# Reshaping an antibody against the Dibbivirus tail-completion protein

The antibody covers a mixed surface on the Dibbivirus tail-completion protein: a helix bearing an arginine, flanked by loops that offer prolines, methionines and exposed backbone.

Target sequence: MAEQETTIDQFVPDEVEAAAYRVLSPLLPEMMLCYEGQNHNISPPYATLHVIARRDVGNPEFGPVNDDGIQQIHQVIEGTLSVKVFGGAARRHLDNLRSRTKKMSSRDIMTRERFIIYATEQVLDVNITRSEIYAEPSAILDMGFRFTQRFTDNVGLIEHVKLTGEIDEVPVSFDIDILTP

Starting antibody Fv: VH: DVQLQESGPSLVKPSQTLSLTCSVTGDSEILYGYSWIRKFPGNRLEYMGFVTESGSKQYNPSLKSRISITRDTSKNQYYLDLNSVTTEDTATYYCANKHLDYWGQGTLVTVSA VL: DIVLTQSPATLSVTPGNSVSLSCRASQSVGGILHWYQQKSHESPRLLIKYANLLESGIPSRFSGSGSGTDFTLSINSVETEDFGMYFCQQSLTPDFTFGGGTKLEIK

The two are predicted to dock like this:
């Protein structure tokens, strides 16, 4: 007899994963799409997404400081988006997904979401032979993506100040700019 | 063009099974699956579950022991069965597509002795 | 379950004025939140998907914003045809949930 059932924490996507979902969902209209690791009881067939790896591309781009002393920062990230299909016709669904990523209407969505799929790998057929258990994917498609992160920094405002004093009893004056928070 | 239409009894007795049909006419290719949603008196909406064209299903956990959503693709029809109903199941029932952008007109079902 | 709390429950407005309706999620929904309108004796109508994408055929006076847990539907210059119920809905989890609704009524 089972002693206890472990409660799994709810998966909460970060901004990259959420953008990936918003791009992929319209490109897999025939399937329910979930995040890998998300707790669900959907019967197959269904799909999952996972952002496997991420790295910064180049240096951040710094925007102007606004009237409140806030600066917008943009950082390009690149990584791998893995889509897995569980259940029947998995290869066909992923082949369709690959084709759909090339359509102009799909590129418009990608631009809006700042999440660009720029490369697709081959669809990998996964041989799942265990009875009726769908714990293993039937096919996998990995895709290269770039995402533009946007975040802000409170760098304050530049204020002009004048410093005055004396050197050897001769008055001197300096004008300097001080960055305030 | 595409239309969804609910049909079934408007009155069901407590403890019976509520059975509704969603009939689809027109270009059903764009729907990709079907959901059942109900609106209670007082304007509260509850998502009941779905079935996709690929055959995936999921049910609202609060209904999971009582609900069944099935399809007959040869008839372009989708079905809701809700077992062991009580007066608290009185609601307007809607069928909709997977993306919830196409809805039927709704059918009021009253559960009363 | 992700609970969506809409406020206010009722909003009275004179046509021509602008309004904002709030939806707060009990946990982040990652921008996977949608807005619906339901007028009396009609079925719900999708207005905004994925927080800010205006559905085809919806007037441009409707707009959506927000991310994470806090979302807003804005109606610029409310028209008499806009009165009715407004619902938010999340589809981050397959157990979709709806907000309790905001009734927009004439002042």
């Amino acid at each position: 007899m089972a002693e206890q059932e472990t409660t799994i924490d709810q998966f909460v996507p970060d901004e990259v994963e959420a953008a990936a979902y918003r791009v992929l969902s319209p490109l897999l209209p025939e399937m329910m799409l979930c995040y890998e690791g998300q707790n669900h009881n959907i019967s197959p067939p269904y799909a999952t997404l996972h952002v496997i790896a991420r790295r910064d591309v180049g240096n951040p781009e710094f925007g102007p400081v606004n009237d409140d002393g806030i600066q917008q920062i943009h950082q390009v990230i690149e990584g791998t988006l893995s889509v897995k299909v569980f259940g029947g016709a998995a290869r066909r669904h992923l082949d369709n997904l690959r084709s759909r990523t090339k359509k102009m209407s799909s590129r418009d969505i990608m631009t809006r979401e700042r999440f660009i799929i720029y490369a697709t790998e081959q669809v990998l057929d996964v041989n799942i032979t265990r009875s009726e258990i769908y714990a293993e994917p039937s096919a996998i498609l990995d895709m290269g993506f770039r995402f533009t992160q946007r975040f802000t920094d409170n760098v304050g405002l530049i204020e002009h100040v004048k410093l005055t004093g004396e050197i050897d009893e001769v008055p001197v004056s300096f004008d300097i700019d001080i960055l305030t928070p | 063009d595409v239309q969804l239409q609910e049909s079934g009894p408007s009155l069901v007795k407590p403890s019976q099974t509520l059975s509704l049909t969603c009939s689809v006419t027109g270009d059903s290719e764009i729907l990709y699956g079907y959901s059942w949603i109900r609106k209670f008196p007082g304007n509260r909406l509850e998502y009941m579950g779905f079935v996709t064209e690929s055959g995936s299903k999921q049910y609202n956990p609060s209904l999971k022991s009582r609900i069944s959503i099935t399809r007959d693709t040869s008839k372009n029809q989708y079905y809701l069965d809700l077992n062991s109903v009580t007066t608290e199941d009185t609601a307007t029932y809607y069928c909709a597509n997977k993306h919830l952008d196409y809805w039927g007109q709704g059918t009021l079902v009253t559960v009363s002795a | 379950d992700i609970v969506l709390t809409q406020s206010p429950a009722t909003l009275s407005v004179t046509p021509g004025n602008s309004v904002s309706l709030s939806c707060r999620a009990s946990q982040s929904v990652g921008g996977i939140l949608h807005w619906y309108q339901q007028k009396s004796h009609e079925s719900p109508r999708l207005l905004i998907k994925y927080a800010n994408l205006l559905e085809s055929g919806i007037p441009s006076r409707f707009s959506g914003s927000g991310s994470g847990t806090d979302f807003t539907l804005s109606i610029n210059s409310v028209e008499t045809e806009d009165f009715g119920m407004y619902f938010c809905q999340q589809s981050l989890t397959p157990d979709f949930t709806f907000g309790g609704g905001t009734k927009l009524e004439i002042k």

All structures and binding effects described here were computed, and none was measured. The prefixes H: and L: mark the antibody's heavy and light chains, and unprefixed residues belong to the target. Numbering is sequential along each chain. Each design was made from the best one so far, the parent sequence, and compared with it.

## 1. L:Y50W + L:P94R

The prediction was that L:Y50W + L:P94R greatly weakened binding. L:Tyr50 had rested against Arg22 and hydrogen-bonded to Ser25, while L:Pro94 lay against Ile42. Tryptophan lacks tyrosine's hydroxyl, and arginine would put charge beside a hydrophobic residue. Either could have hurt, but no reliable bound structure emerged to tell them apart.

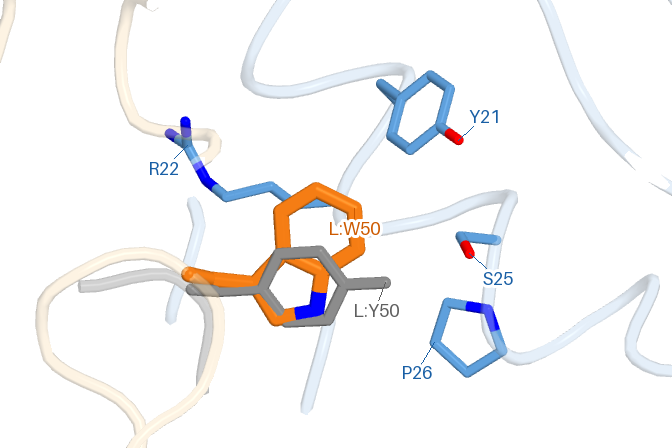
L:Y50W overlaid on the parent's pose near Arg22 and Ser25, with the old side chain gray, the new one orange and target residues blue. The close-ups each come from a single predicted structure, whose polar contacts are dashed; the text counts only contacts that most of the models share.

## 2. H:K98R + L:Y50F

For H:K98R + L:Y50F, the computed verdict was a large loss. H:Lys98 had donated hydrogen bonds to the backbone of Pro29 and Met31, an arrangement that arginine's broader tip might not reproduce. Phenylalanine, meanwhile, had no hydroxyl to offer Ser25. The new placement was uncertain, so both explanations remained inferences.

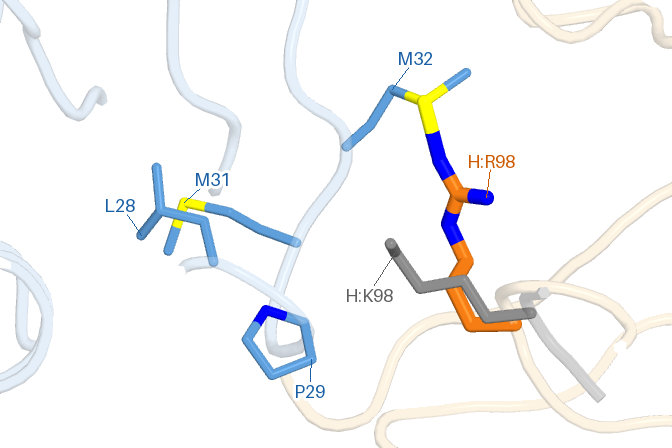
H:K98R beside Leu28, Pro29, Met31 and Met32.

## 3. H:S56E + L:G31K

Predicted affinity after H:S56E + L:G31K turned out far lower. H:Ser56 had hydrogen-bonded to the Pro45 backbone, and L:Gly31 had grazed Arg22. The new contacts could not be established, but glutamate cannot donate serine's bond, and lysine may have been repelled by the arginine.

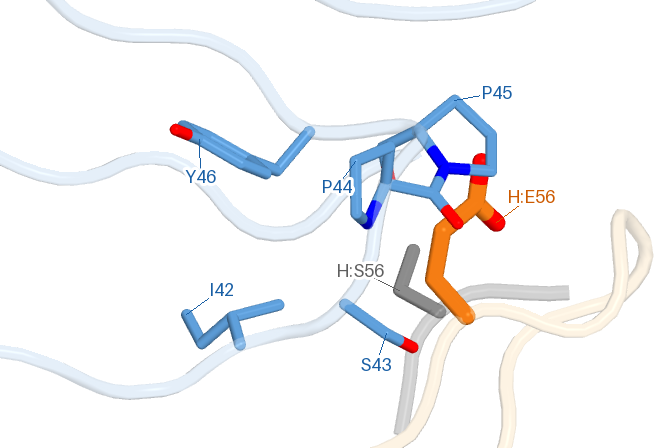
H:S56E overlaid on the parent's pose near Ser43, Pro44 and Pro45.

## 4. H:Y32I + H:G55I + L:I32W

H:Y32I + H:G55I + L:I32W was expected to weaken binding severely. H:Tyr32 had covered Pro29 and Glu30, H:Gly55 had brushed Ser43 and Pro44, and L:Ile32 had nestled against Tyr21 and Tyr35. Added bulk at the latter two positions may have crowded the interface, though there was no dependable structure to check.

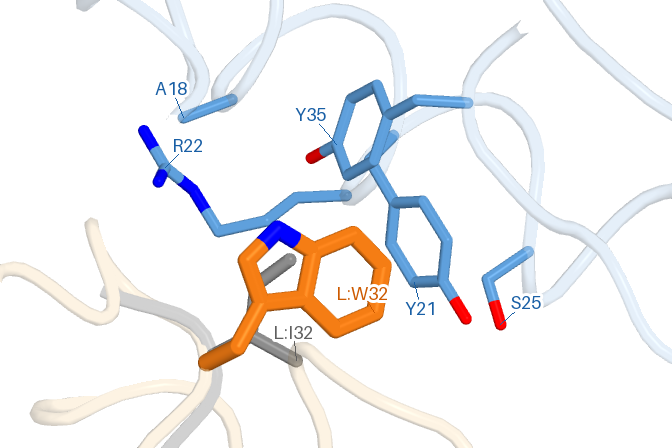
L:I32W overlaid on the parent's pose near Tyr21, Arg22 and Tyr35.

## 5. H:S56D + L:L53F

The modelled verdict on H:S56D + L:L53F was a heavy loss. Like glutamate, aspartate could not replace serine as a donor to the Pro45 backbone. Phenylalanine put a rigid ring where L:Leu53 had met Arg112. With the binding geometry unresolved, neither change could be singled out.

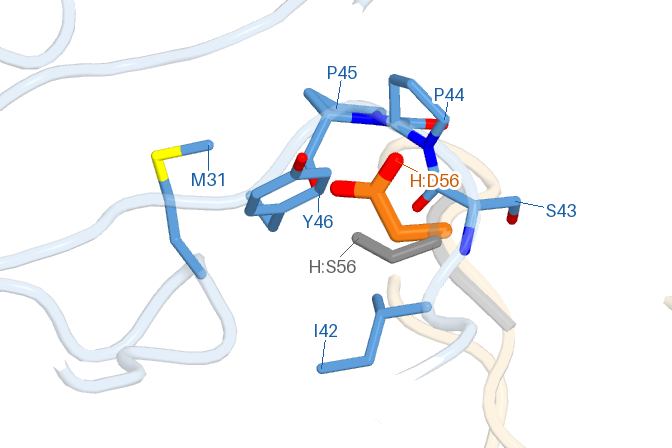
H:S56D overlaid on the parent's pose near Ser43, Pro44 and Pro45.

## 6. H:Y32F + H:S54P

Computed affinity fell sharply with H:Y32F + H:S54P. H:Ser54 had touched Pro45 and hydrogen-bonded to the Glu30 backbone. Proline cannot donate that bond and constrains a loop, whereas phenylalanine retained the ring that had met Pro29 and Glu30. Proline therefore seemed the likelier cause, but the complex was too uncertain to confirm it.

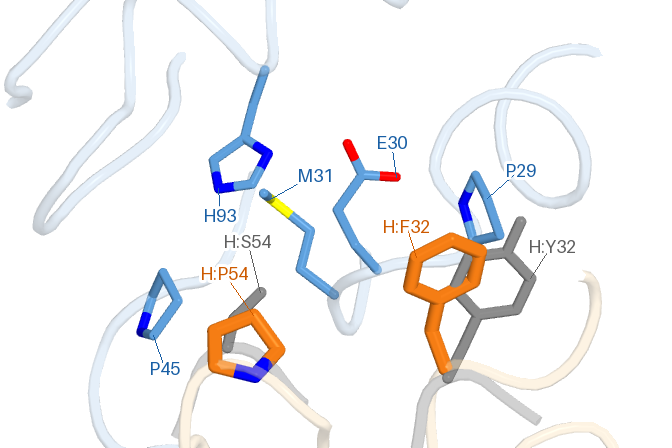
H:S54P + H:Y32F near Pro29, Glu30, Met31 and Pro45.

## 7. H:S56G + L:G30V

H:S56G + L:G30V was predicted to strengthen binding. L:Gly30 had only skimmed the target, whereas L:Val30 settled against Pro13 and Ala18, plausibly burying a small hydrophobic patch. H:Gly56 gave up serine's bond to Pro45, so losing that bond alone was unlikely to explain designs 3 and 5.

Nearby, H:Thr52 gained a bond to the Glu30 backbone and contact with Met31, while H:Lys57 and H:Gln58 lost some hydrogen bonding. Both changes entered the parent sequence.

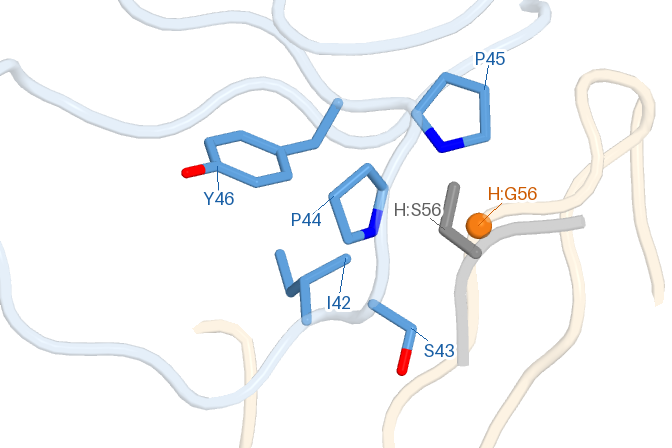
H:S56G beside Ser43, Pro44 and Pro45.

## 8. H:Y32L

For H:Y32L alone, the computed verdict was a gain. Leucine kept tyrosine's contacts with Pro29 and Glu30, showing that an aromatic ring was unnecessary here. Glu30 now met H:Ser54 instead of H:Glu53, and L:Leu53 parted from Arg112. The smaller side chain may have fitted more comfortably, although the contacts did not clearly explain the gain. The change was carried forward.

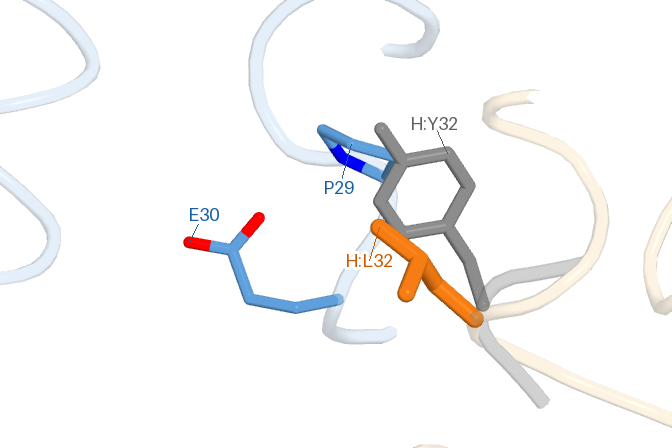
H:Y32L beside Pro29 and Glu30.

## 9. H:G56W + H:Q58L

Modelled affinity after H:G56W + H:Q58L was much lower. H:Gly56 had lain lightly along Ser43 to Pro45, and H:Gln58 had hydrogen-bonded to the backbone of Asn41 and Ile42. Tryptophan may have been too large, and leucine's side chain cannot form those bonds. No trustworthy arrangement was found to test either idea.

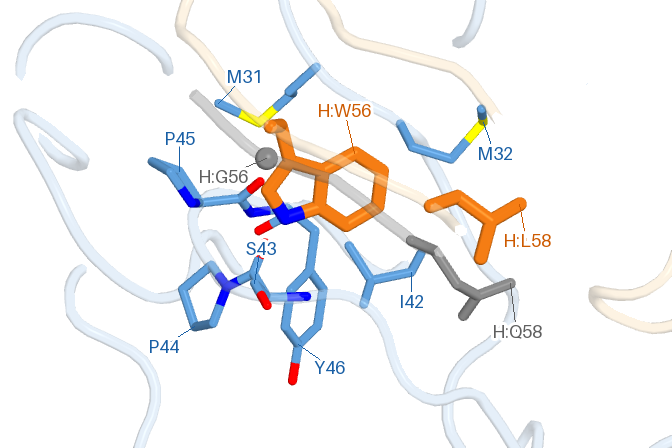
H:G56W + H:Q58L overlaid on the parent's pose near Ile42, Ser43, Pro44 and Pro45.

## 10. L:G31D + L:L53Q + L:L92V

The expectation for L:G31D + L:L53Q + L:L92V was stronger binding. Where glycine had made no lasting contact, L:Asp31 formed a salt bridge with Arg22, a pairing of opposite charges unavailable to the lysine of design 3. L:Val92 exchanged Tyr35 for Val12 while keeping its Pro13 contact and backbone bond to Gln38.

L:Gln53, like the leucine it replaced, had no steady partner, and L:Gln27 newly reached Asp9 and Gln10. The salt bridge was an attractive explanation but was never isolated. All three changes were kept.

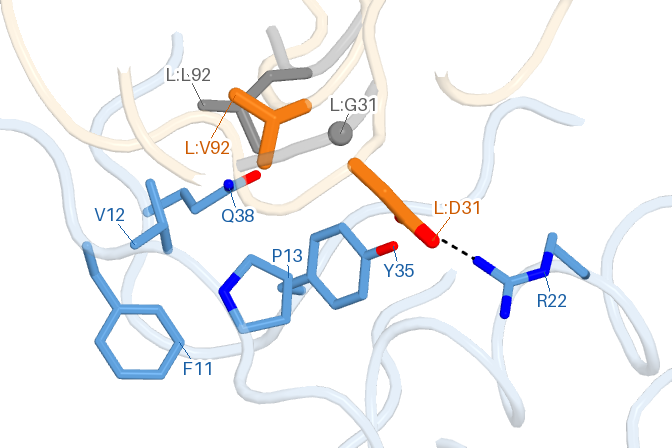
L:L92V + L:G31D near Val12, Pro13, Arg22 and Gln38.

## 11. H:T52I + L:T93L

The predicted verdict on H:T52I + L:T93L was a large loss. H:Ile52 still touched Met31 but lacked threonine's hydrogen bond to the Glu30 backbone, and H:Ser54 also let go of Glu30. L:Leu93 met Gln10 as threonine had. This suggested that the damage lay around Glu30, and that new bonds elsewhere did not compensate.

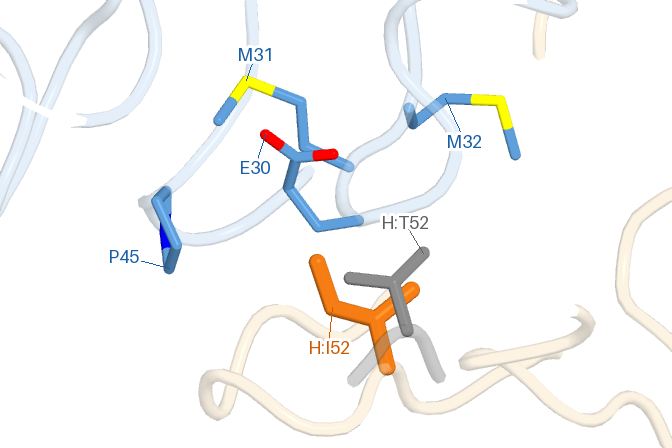
H:T52I beside Glu30, Met31, Met32 and Pro45.

## 12. H:K98F + L:S28T

Computed affinity following H:K98F + L:S28T turned out far lower. H:Phe98 stayed against Met32 but lost lysine's bond to the Pro29 backbone. L:Thr28 pressed more closely on Val12, while L:Val92 left that residue and L:Gln27 left Gln10. Together with design 2, this hinted that lysine's ammonium group suited the backbone oxygens here, though neither design changed it alone.

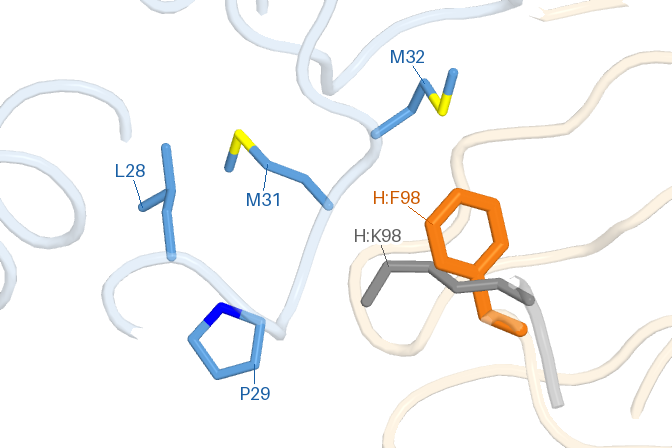
H:K98F beside Leu28, Pro29, Met31 and Met32.

## 13. H:G33L + H:Q58G

H:G33L + H:Q58G was predicted to tighten binding. Replacing a glycine with no stable contact, H:Leu33 reached Met31 and Met32, whose flexible, nonpolar side chains suit leucine. H:Lys98 gained bonds to the backbone of Ser25 and Leu28.

In exchange, H:Gly58 surrendered glutamine's contacts with Asn41 and Ile42, and H:Thr52 and H:Ser54 lost bonds to the Glu30 backbone. Those bonds were evidently dispensable in this setting, perhaps outweighed by the new hydrophobic burial and lysine bonds. Both changes joined the parent sequence.

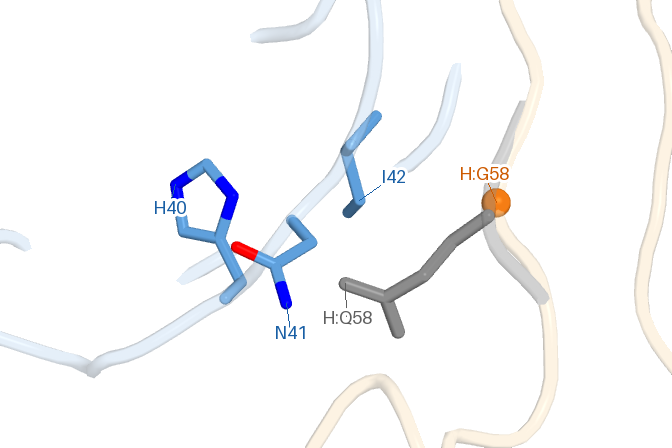
H:Q58G beside His40, Asn41 and Ile42.

## 14. H:L32S + H:F50L + L:V92Q

For H:L32S + H:F50L + L:V92Q, the modelled verdict was a steep loss. H:Ser32 only grazed Pro29 and Glu30, which leucine had covered, and H:Leu50 kept Met32 but lost phenylalanine's reach to Ile42. L:Gln92 preserved valine's contacts. Elsewhere, H:His99 lost a bond to Ser25, while new backbone bonds formed to Asn41 and Ser43. Thinner heavy-chain packing was a plausible cause.

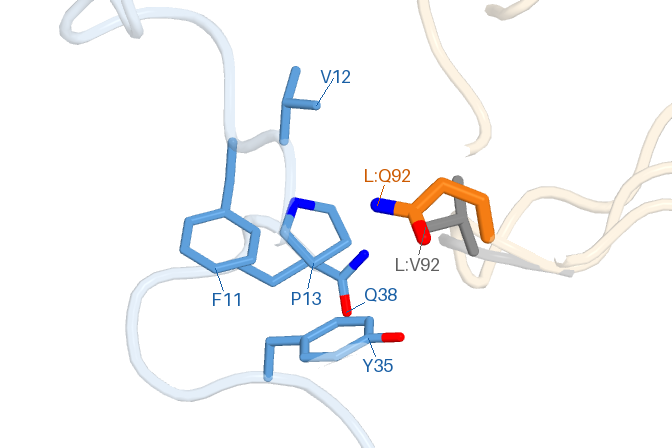
L:V92Q near Val12, Pro13, Tyr35 and Gln38.

## 15. H:S54N + L:Q53W

Predicted affinity after H:S54N + L:Q53W came out lower. H:Asn54 touched Pro45 as serine had. In the parent sequence, L:Gln53 had come to hydrogen-bond with Arg112 and Glu113. Tryptophan leaned on both and on Arg22, but bonded only to Glu113, and L:Gln27 lost contact with Asp9. This charged patch may have preferred a polar amide to a large ring.

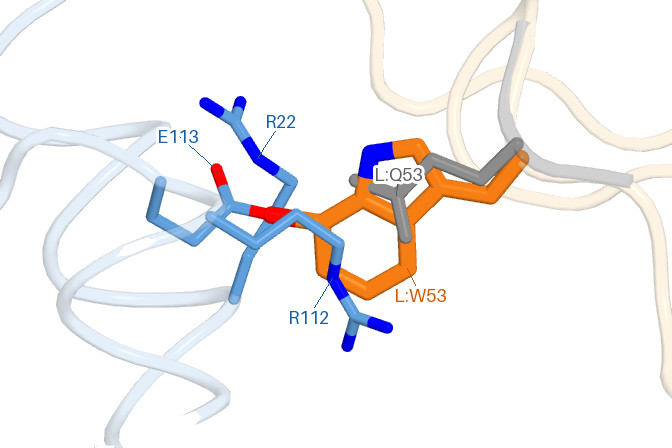
L:Q53W beside Arg22, Arg112 and Glu113.

## 16. L:Q27Y + L:V30Y

L:Q27Y + L:V30Y was expected to weaken binding. L:Tyr27 extended glutamine's contact with Asp9 to Gln10 and Val12. L:Tyr30 retained Asp14 and Ala18 but traded Pro13 for Glu15, and L:Ile32 came away from Ala18 and Tyr21. The larger rings may have displaced the light-chain loop from the helix, costing more than their new contacts supplied.

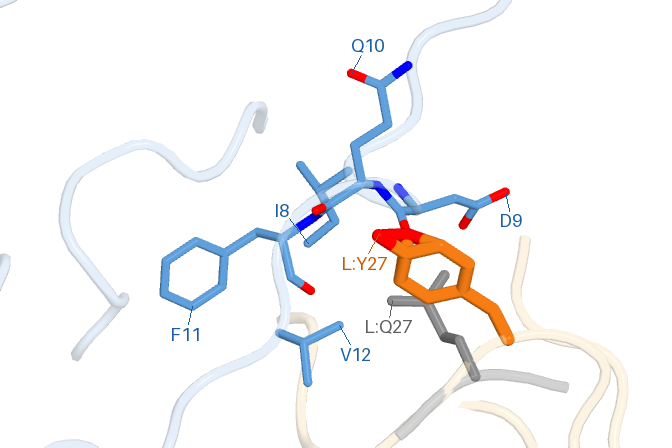
L:Q27Y beside Asp9, Gln10 and Val12.

## What this target wants from a binder

Design 13 was the best overall, with a confidently modelled interface and far better predicted binding than the start. It carried H:Y32L + H:G33L + H:S56G + H:Q58G + L:G30V + L:G31D + L:L53Q + L:L92V, of which only H:Y32L was tested alone.

Final sequence: VH: DVQLQESGPSLVKPSQTLSLTCSVTGDSEILLLYSWIRKFPGNRLEYMGFVTESGGKGYNPSLKSRISITRDTSKNQYYLDLNSVTTEDTATYYCANKHLDYWGQGTLVTVSA VL: DIVLTQSPATLSVTPGNSVSLSCRASQSVVDILHWYQQKSHESPRLLIKYANQLESGIPSRFSGSGSGTDFTLSINSVETEDFGMYFCQQSVTPDFTFGGGTKLEIK

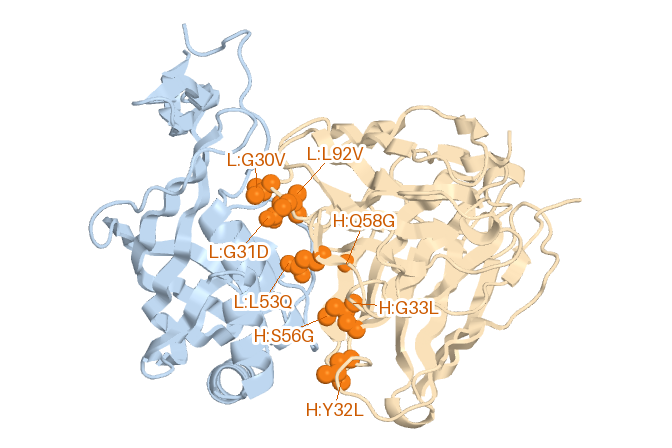
The final complex, with the target pale blue, the antibody pale orange and side chains that differ from the start as orange spheres.

The predictions favored moderately sized hydrophobic side chains on the target's nonpolar patches: H:Leu32 at Pro29, H:Leu33 at Met31 and Met32, L:Val30 and L:Val92 around Pro13, and L:Ile32 at Ala18 and Tyr21. Aromatic rings remained at H:Phe50, spanning Met32 and Ile42, and at L:Tyr50, against Arg22.

They also favored polar groups with matching partners: H:Lys98 donating to the backbone of Ser25, Leu28 and Met31, H:His99 bonding to Ser25, acidic L:Asp31 pairing with Arg22, and L:Gln53 bridging Arg112 and Glu113. The backbones of H:Lys57 and L:Val92 held Ser43 and Gln38, respectively, while H:Gly56 and H:Gly58 sufficed without side chains.

The predictions disfavored designs that put acid or bulk at H:56, placed positive charge opposite Arg22, replaced H:Lys98, H:Thr52, H:Ser54 or L:Tyr50, thinned the heavy chain's hydrophobic contacts, or added large rings at L:30, L:32 or L:53. Each of these warnings came from combined changes, so it is tentative for any single position.